Biochemist: Let's start with the two chains. The target is a cupin type-2 domain-containing protein from Cellulomonas, possibly one domain of a longer protein: MLDGTDRHMFVAAQDRVALTAAVPTTVSTFDLTYQPGQFSGWHSHPGIVVAVVTSGTVERQTVTKRGRCVTEEFGVGESFTEVGPHVVRNAGDVPAVLSITRIYPTAATQGRIDEPAPACG
The starting binder is a 69-residue minibinder: MDYTIEDVEILDMDVVRVGDLYQVKVTYRLKKSGEILTSVFYASSKYSINRKNVLEAIVSNLNYKKRRQ

Predicted complex (target, then binder):
């Protein structure tokens, strides 16, 4: 896991896992806590985001090209990536914690873009 | 039967910076029942924290909870 924000161009490839940053790239990692009932708001990301659930559970909604919402649940030790608009919610009754790593072009200036909620969600 | 933004009245809103995010805590009333509720969610830009977007976030979450049951 990379610590903190980094502004480098790099290529790393080993064991069929590859990461290429062909532009100045920011790497940011942080924890985000969702108390029961809290949610992220609908949003998207430039670049890549990987989230790991370290405590509790979350439910993630994404939206398909046809406008249907799809819900997935993730618990401790599970991870997911994010492409396109989505929302994360703690629909349970205990706190949930995500360890989030964002890897995005530094020119984007933000690692997250607020989106309107789609009709399905 | 989905909630719409016309079903919700914002009573209070508290916004706190958490890292590079804003945590938005909204107290609102469901107009038909009079019930007062609280939602907490995140936003990345303070320009996104306006009445329309906040109502849409609340309504989206209310409808999600209904369908989840």
């Amino acid at each position: 896991m990379l610590d903190g924000t980094d502004r480098h161009m790099f290529v790393a490839a080993q064991d069929r896992v590859a990461l290429t940053a062909a532009v100045p790239t920011t790497v940011s990692t942080f924890d985000l806590t969702y108390q029961p009932g809290q949610f992220s708001g609908w949003h998207s990301h430039p670049g890549i985001v990987v989230a790991v659930v370290t405590s509790g559970t979350v439910e993630r909604q994404t939206v398909t090209k046809r406008g249907r919402c799809v819900t997935e649940e993730f618990g401790v030790g599970e991870s997911f990536t994010e492409v396109g608009p989505h929302v994360v919610r703690n629909a349970g009754d205990v706190p949930a914690v995500l360890s989030i790593t964002r890897i995005y072009p530094t020119a984007a200036t933000q690692g997250r873009i607020d989106e309107p909620a789609p009709a399905c969600g | 039967m989905d909630y719409t933004i016309e079903d919700v009245e914002i009573l209070d809103m508290d916004v706190v910076r958490v890292g590079d995010l804003y945590q938005v805590k909204v107290t609102y009333r469901l107009k038909k029942s009079g019930e007062i509720l609280t939602s907490v969610f995140y936003a990345s830009s303070k320009y996104s924290i306006n009445r329309k977007n906040v109502l849409e976030a609340i309504v989206s979450n209310l409808n999600y909870k209904k369908r989840r049951q």
Where does the binder sit?

Structural biologist: Cupins are small beta-barrel domains, and the binder lies across strands and loops on one face of this one. Three parts of the binder make most of the contact. Its third strand, Val40 to Tyr42, runs along the target's Gln38 and Phe39, with backbone hydrogen bonds to Phe39. The loop after it, Ser44 to Ser48, meets the target's Arg112 and Asp114. Its first helix, from Ala57 to Arg68, covers the target's Phe39, Trp42, Glu59 and Arg89. Nobody has measured binding here: the structures, and every effect we discuss, are outputs of a structure prediction model.

Biochemist: The first round is on the helix: glutamate 56 to leucine. Does the variant gain or lose affinity compared with the baseline?

Structural biologist: It is predicted to lose affinity, by a large margin. Glu56 has no steady contact with the target, and the model can't settle on a placement for the leucine variant. The contacts therefore don't explain the loss. The baseline keeps Glu56.

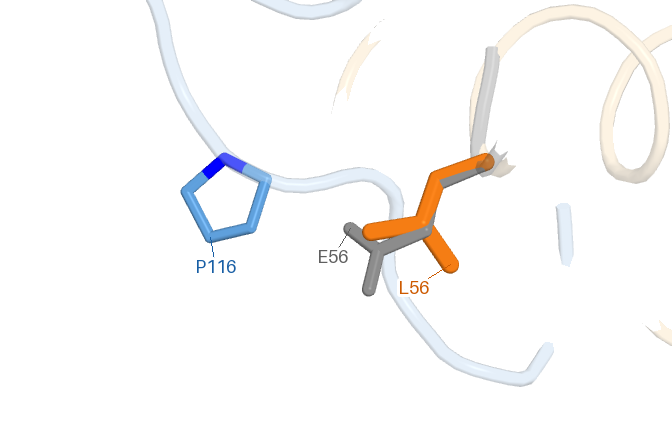
Glutamate 56 to leucine, laid onto the earlier design's pose, with the old side chain gray, the new one orange and the target's Pro116 blue. In every panel, a dashed line is a polar contact in that particular model; the discussion ignores those that don't recur across predictions.

Biochemist: Further along the same helix, arginine 68 to leucine. What's the binding verdict?

Structural biologist: Unfavorable: much weaker predicted binding. In the baseline, the binder's Arg68 forms a salt bridge with the target's Glu59 and also packs against Glu59 and Ala91. Leucine has no charge to offer Glu59, which probably contributes to the loss, and the variant has no reliable predicted pose. Arg68 stays.

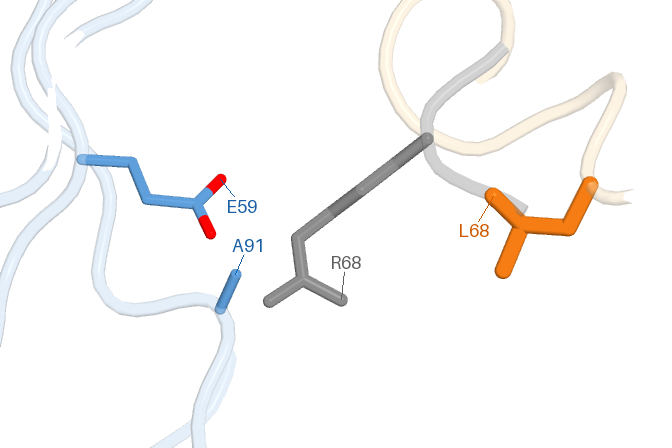
Arginine 68 to leucine, laid onto the earlier design's pose, beside the target's Glu59 and Ala91.

Biochemist: Now the binder's second strand, glutamine 23 to arginine. Does this variant outperform the baseline?

Structural biologist: No, it is predicted to underperform, plainly though not drastically. Gln23 only grazes the target's Gln38, and Arg23 makes no lasting contact at all. So slight a change at the interface doesn't account for the drop. Gln23 is kept.

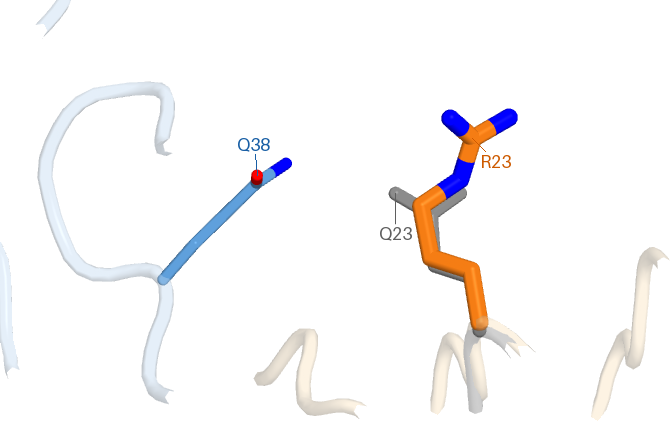
Glutamine 23 to arginine, with the target's Gln38.

Biochemist: Back to position 56 on the helix, this time glutamate to isoleucine. Is affinity gained, lost or conserved?

Structural biologist: Lost, and heavily, according to the prediction. As with leucine, there is no trustworthy pose to read, and the glutamate being replaced had no steady target contact. Two greasy side chains have now failed here in the model, but the interface doesn't show why. Glu56 remains in the baseline.

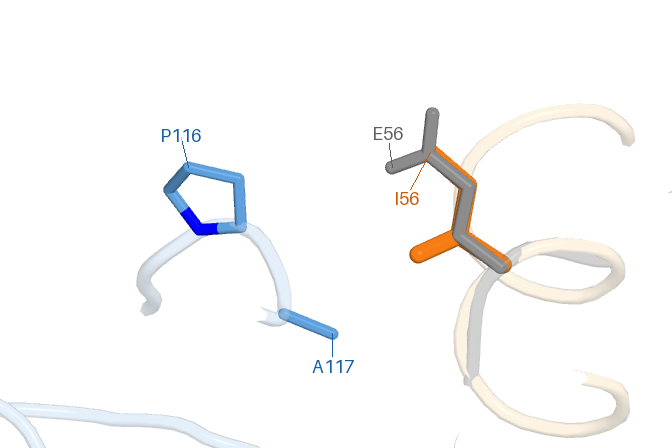
Glutamate 56 to isoleucine, laid onto the earlier design's pose, near the target's Pro116 and Ala117.

Biochemist: Next is the third strand, at the center of the interface: phenylalanine 41 to isoleucine. What's the verdict?

Structural biologist: Unfavorable, with much weaker predicted binding. The binder's Phe41 packs against the target's Phe39, one aromatic ring against another. Isoleucine is also greasy but smaller and has no ring, so losing aromatic contact is a plausible cause. The variant's own placement is too uncertain to confirm that. Phe41 stays.

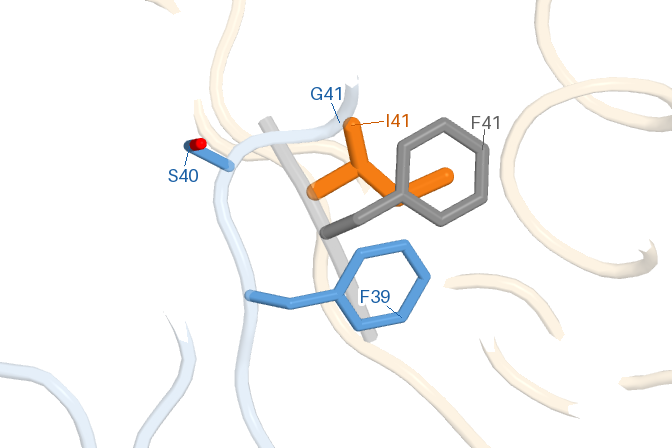
Phenylalanine 41 to isoleucine, with the target's Phe39, Ser40 and Gly41.

Biochemist: Position 68 again, arginine to tyrosine. Tyrosine is large and can still hydrogen bond. Does it outperform the baseline?

Structural biologist: No, it is predicted to underperform badly. The arginine's salt bridge to the target's Glu59 is again what is at stake, and tyrosine, for all its size, carries no positive charge. Together with the leucine result, this suggests that charge matters at 68, although this variant has no dependable pose either. The baseline is still the starting design.

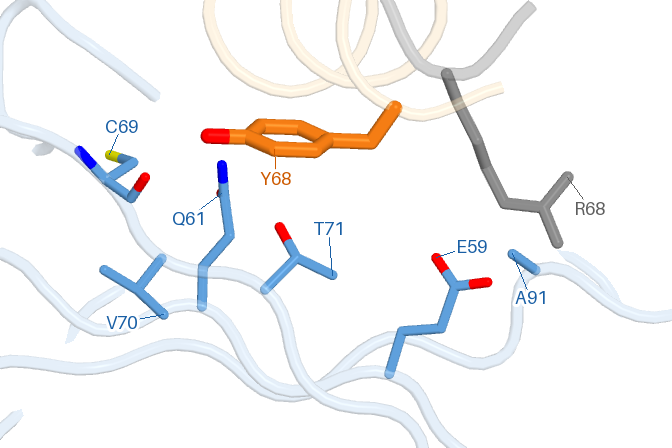
Arginine 68 to tyrosine, laid onto the earlier design's pose, with the target's Glu59, Gln61, Cys69, Val70, Thr71 and Ala91.

Biochemist: Now the loop after the third strand: serine 48 to tyrosine. Does affinity go up or down?

Structural biologist: Up: the variant is predicted to gain affinity. Ser48 packs against the target's Asp114 and hydrogen bonds to it. Tyr48 gives up that hydrogen bond but packs on both Asp114 and Glu115, and its side chain hydrogen bonds to the backbone of Glu115. The larger side chain probably helps by covering more of the target's loop. Tyrosine 48 is carried forward into the baseline.

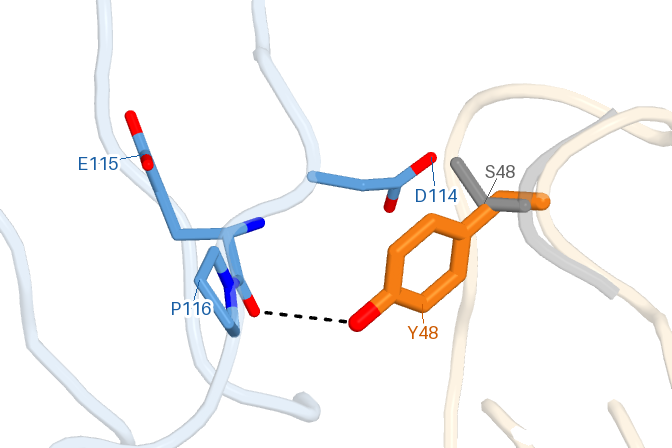
Serine 48 to tyrosine, with the target's Asp114, Glu115 and Pro116.

Biochemist: With Tyr48 in place, the next round returns to the third strand, tyrosine 42 to leucine. What's the binding verdict?

Structural biologist: Indifferent: no real change is predicted. Tyr42 packs on the target's Leu32, Tyr34 and Ser40, and its side chain hydrogen bonds to the backbone of Thr33. Leu42 keeps the packing and loses that hydrogen bond. The binder's backbone still bonds to Phe39 and Arg112 at this position, which may be why the swap is tolerated. Tyr42 stays in the baseline.

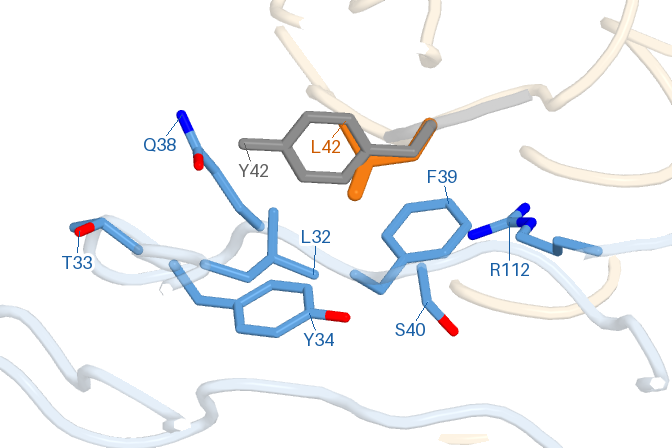
Tyrosine 42 to leucine, with the target's Leu32, Thr33, Tyr34, Gln38, Phe39, Ser40 and Arg112.

Biochemist: Two residues on, at the start of the loop, serine 44 to alanine. It's a small substitution. Does the variant outperform the baseline?

Structural biologist: No, it is predicted to underperform by a wide margin. The binder's Ser44 hydrogen bonds to the target's Arg112 and packs against it, while its backbone bonds to Asp114. Alanine has no hydroxyl, so the side chain's hydrogen bond can't be made, a likely part of the loss. No convincing pose is available to show what else changes. Ser44 is retained.

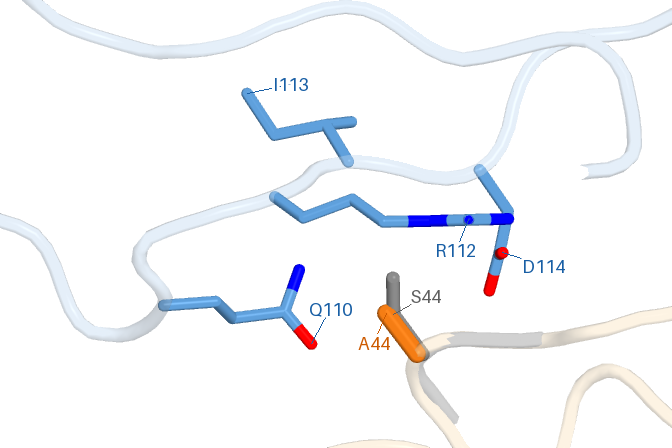
Serine 44 to alanine, laid onto the earlier design's pose, with the target's Gln110, Arg112, Ile113 and Asp114.

Biochemist: Over to the helix, where alanine 57 faces the target. How does alanine to glycine affect affinity?

Structural biologist: The variant is predicted to lose affinity, a plain loss. Ala57 packs against the target's Phe39, while Gly57, having no side chain, hardly meets it. That missing contact may explain the result. The binder's Ser60 picks up a hydrogen bond to the target's Trp42, but this evidently doesn't compensate in the model. Ala57 stays for now.

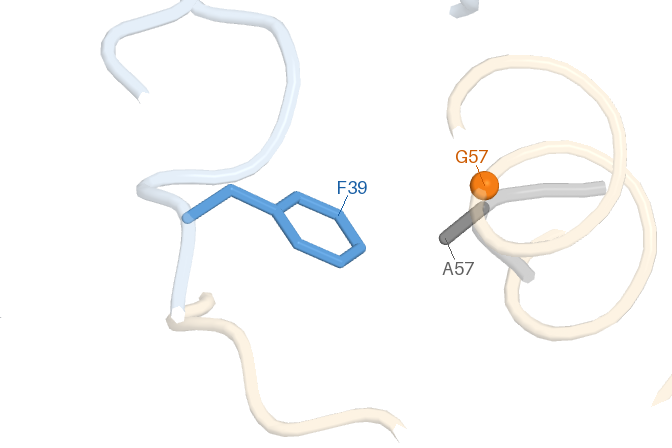
Alanine 57 to glycine, with the target's Phe39.

Biochemist: Position 42 once more, tyrosine to methionine. What's the verdict?

Structural biologist: Indifferent, with predicted binding essentially unchanged. Met42 still packs on the target's Ser40, but not on Leu32 or Tyr34, and the side chain's hydrogen bond to Thr33 is gone. Both backbone links, to Phe39 and Arg112, persist, as they did with leucine. The binder's Leu21 also comes to pack on Arg112. It looks as though the strand's backbone matters more here than the exact side chain. Tyr42 remains.

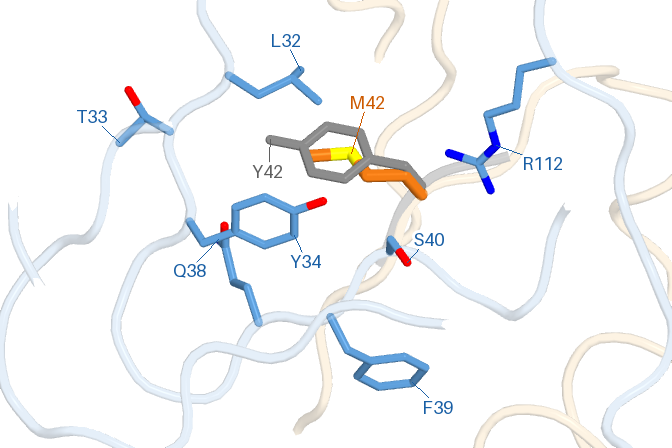
Tyrosine 42 to methionine, with the target's Leu32, Thr33, Tyr34, Gln38, Phe39, Ser40 and Arg112.

Biochemist: Back on the helix, alanine 57 to glutamate. That puts a long, charged side chain where a methyl group was. Does it outperform the baseline?

Structural biologist: Yes, it is predicted to outperform. Ala57 packs on the target's Phe39; Glu57 instead packs on Gly41 and Trp42, and its side chain hydrogen bonds to the backbone of Trp42. Nearby, the binder's Ser60 gains hydrogen bonds to the target's Trp42 and Arg89, and Phe41 reaches Gly41. On the other side of the ledger, the binder's Leu21 and Tyr42 no longer pack on Leu32, and Tyr42 loses its bond to Thr33. A longer, polar side chain seems to suit this spot. Glutamate 57 joins tyrosine 48 in the baseline.

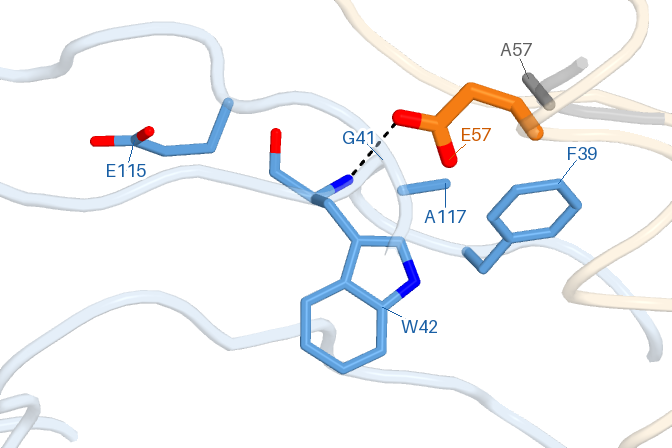
Alanine 57 to glutamate, with the target's Phe39, Gly41, Trp42, Glu115 and Ala117.

Biochemist: The next round revisits the loop: tyrosine 48 to histidine. Is affinity gained, lost or conserved?

Structural biologist: Conserved, as far as the model can tell. His48 still packs on the target's Asp114 and Glu115 but lacks tyrosine's hydrogen bond to the backbone of Glu115. Holding on to a ring that covers both residues may be enough. Around it, the binder's Glu57 trades packing on Trp42 for packing on Phe39 and Ala117, and Ser39 now packs on Phe39. Tyr48 stays.

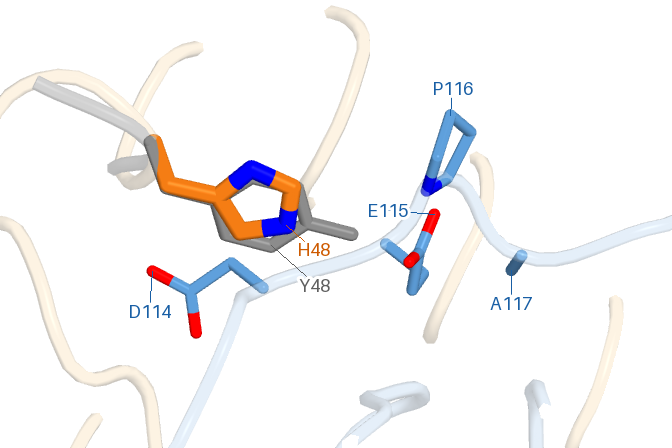
Tyrosine 48 to histidine, with the target's Asp114, Glu115, Pro116 and Ala117.

Biochemist: Toward the edge, in the loop before the second strand, aspartate 20 to methionine. What's the verdict?

Structural biologist: Indifferent: no real change in predicted binding. In the starting design, Asp20 formed a salt bridge with the target's Arg102, but in the present baseline it merely brushes Met1. Met20 has no steady contact. With so little to lose, a flat result is unsurprising. Asp20 is kept.

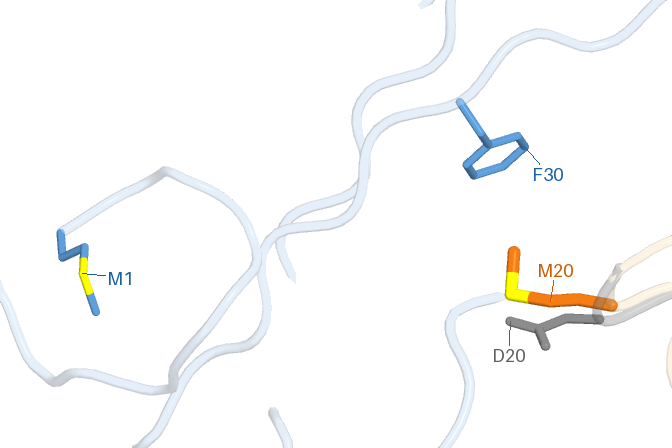
Aspartate 20 to methionine, with the target's Met1 and Phe30.

Biochemist: At the end of the third strand, alanine 43 to arginine. Does the variant outperform the baseline?

Structural biologist: No, the two are predicted to perform alike. Ala43 has only marginal contact with the target's Arg112 and Asp114. Arg43 packs on Asp114, and its side chain hydrogen bonds to the backbones of Trp42 and Glu115. It also brings a second positive charge close to the target's Arg112, which may offset those gains. Meanwhile, the binder's Tyr48 loses its hydrogen bond to Glu115, and Ser44 no longer packs on Arg112. Ala43 stays.

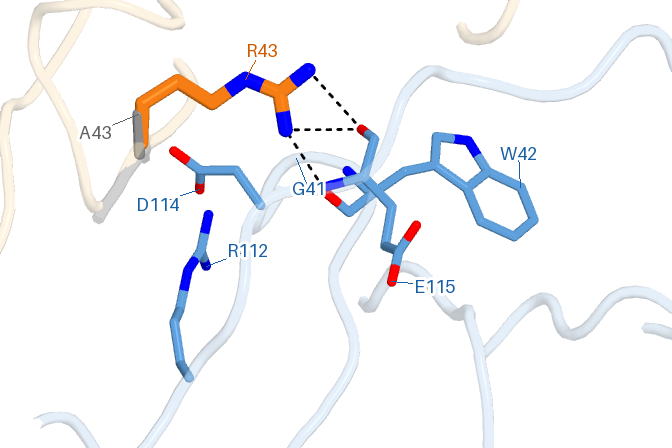
Alanine 43 to arginine, with the target's Gly41, Trp42, Arg112, Asp114 and Glu115.

Biochemist: At the other end of that strand, serine 39 to asparagine. Does affinity move?

Structural biologist: Not noticeably; the model has it conserved. Ser39 is only just within reach of the target's Phe39, and the larger Asn39 packs against it. The added contact brings no predicted benefit, and the contacts don't say why. Ser39 remains.

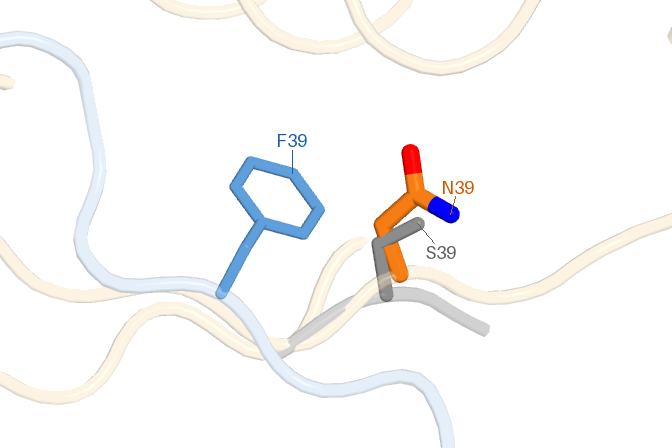
Serine 39 to asparagine, with the target's Phe39.

Biochemist: Position 57 again, now glutamate to leucine. What's the binding verdict?

Structural biologist: Unfavorable: predicted binding is plainly weaker. Leu57 still packs on the target's Gly41 and Trp42 but can't hydrogen bond to Trp42's backbone as Glu57 does. The binder's Ser60 also loses its bond to Arg89. Contacts from Leu21 and Tyr42 to Leu32 return, as does Tyr42's bond to Thr33, yet the variant still falls behind. This suggests that the polar end of Glu57 matters, beyond its bulk. Glu57 stays.

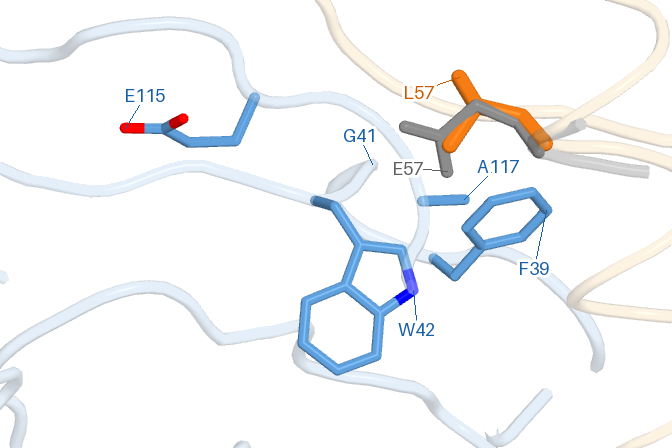
Glutamate 57 to leucine, with the target's Phe39, Gly41, Trp42, Glu115 and Ala117.

Biochemist: Which design stands at the end?

Structural biologist: The one carrying serine 48 to tyrosine and alanine 57 to glutamate. It is predicted to bind far better than the starting design, with a confidently modelled interface: MDYTIEDVEILDMDVVRVGDLYQVKVTYRLKKSGEILTSVFYASSKYYINRKNVLEEIVSNLNYKKRRQ

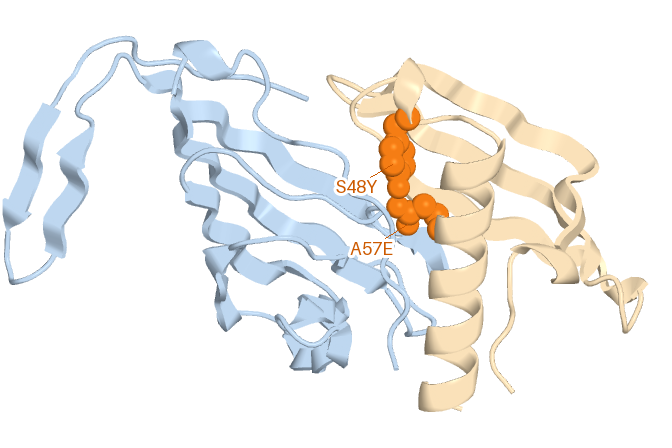
The whole final complex, with the target pale blue, the binder pale orange and the side chains that differ from the start shown as orange spheres.

Biochemist: So what does this target want from a binder?

Structural biologist: The predictions favor keeping the strand at 40 to 42 paired with the target's Phe39, with an aromatic side chain at 41; isoleucine there is costly. Position 42 is forgiving, since leucine and methionine both match tyrosine. In the loop, serine at 44 should keep its hydroxyl for Arg112, and 48 favors a ring that covers Asp114 and Glu115, whether tyrosine or histidine.

On the helix, 57 favors glutamate, long enough to reach Trp42 and polar enough to bond to its backbone; glycine, alanine and leucine all rank lower. Position 68 calls for arginine's positive charge opposite Glu59, and neither leucine nor tyrosine replaces it.

The model also warns against leucine or isoleucine at 56 and arginine at 23, though the contacts don't reveal why. Positions 20, 39 and 43 offer little: the single substitution tried at each changes nothing much, even where it adds contacts. More contact alone, then, is a poor guide. What the predictions reward is a side chain whose size, charge and polarity match what the target presents at that spot.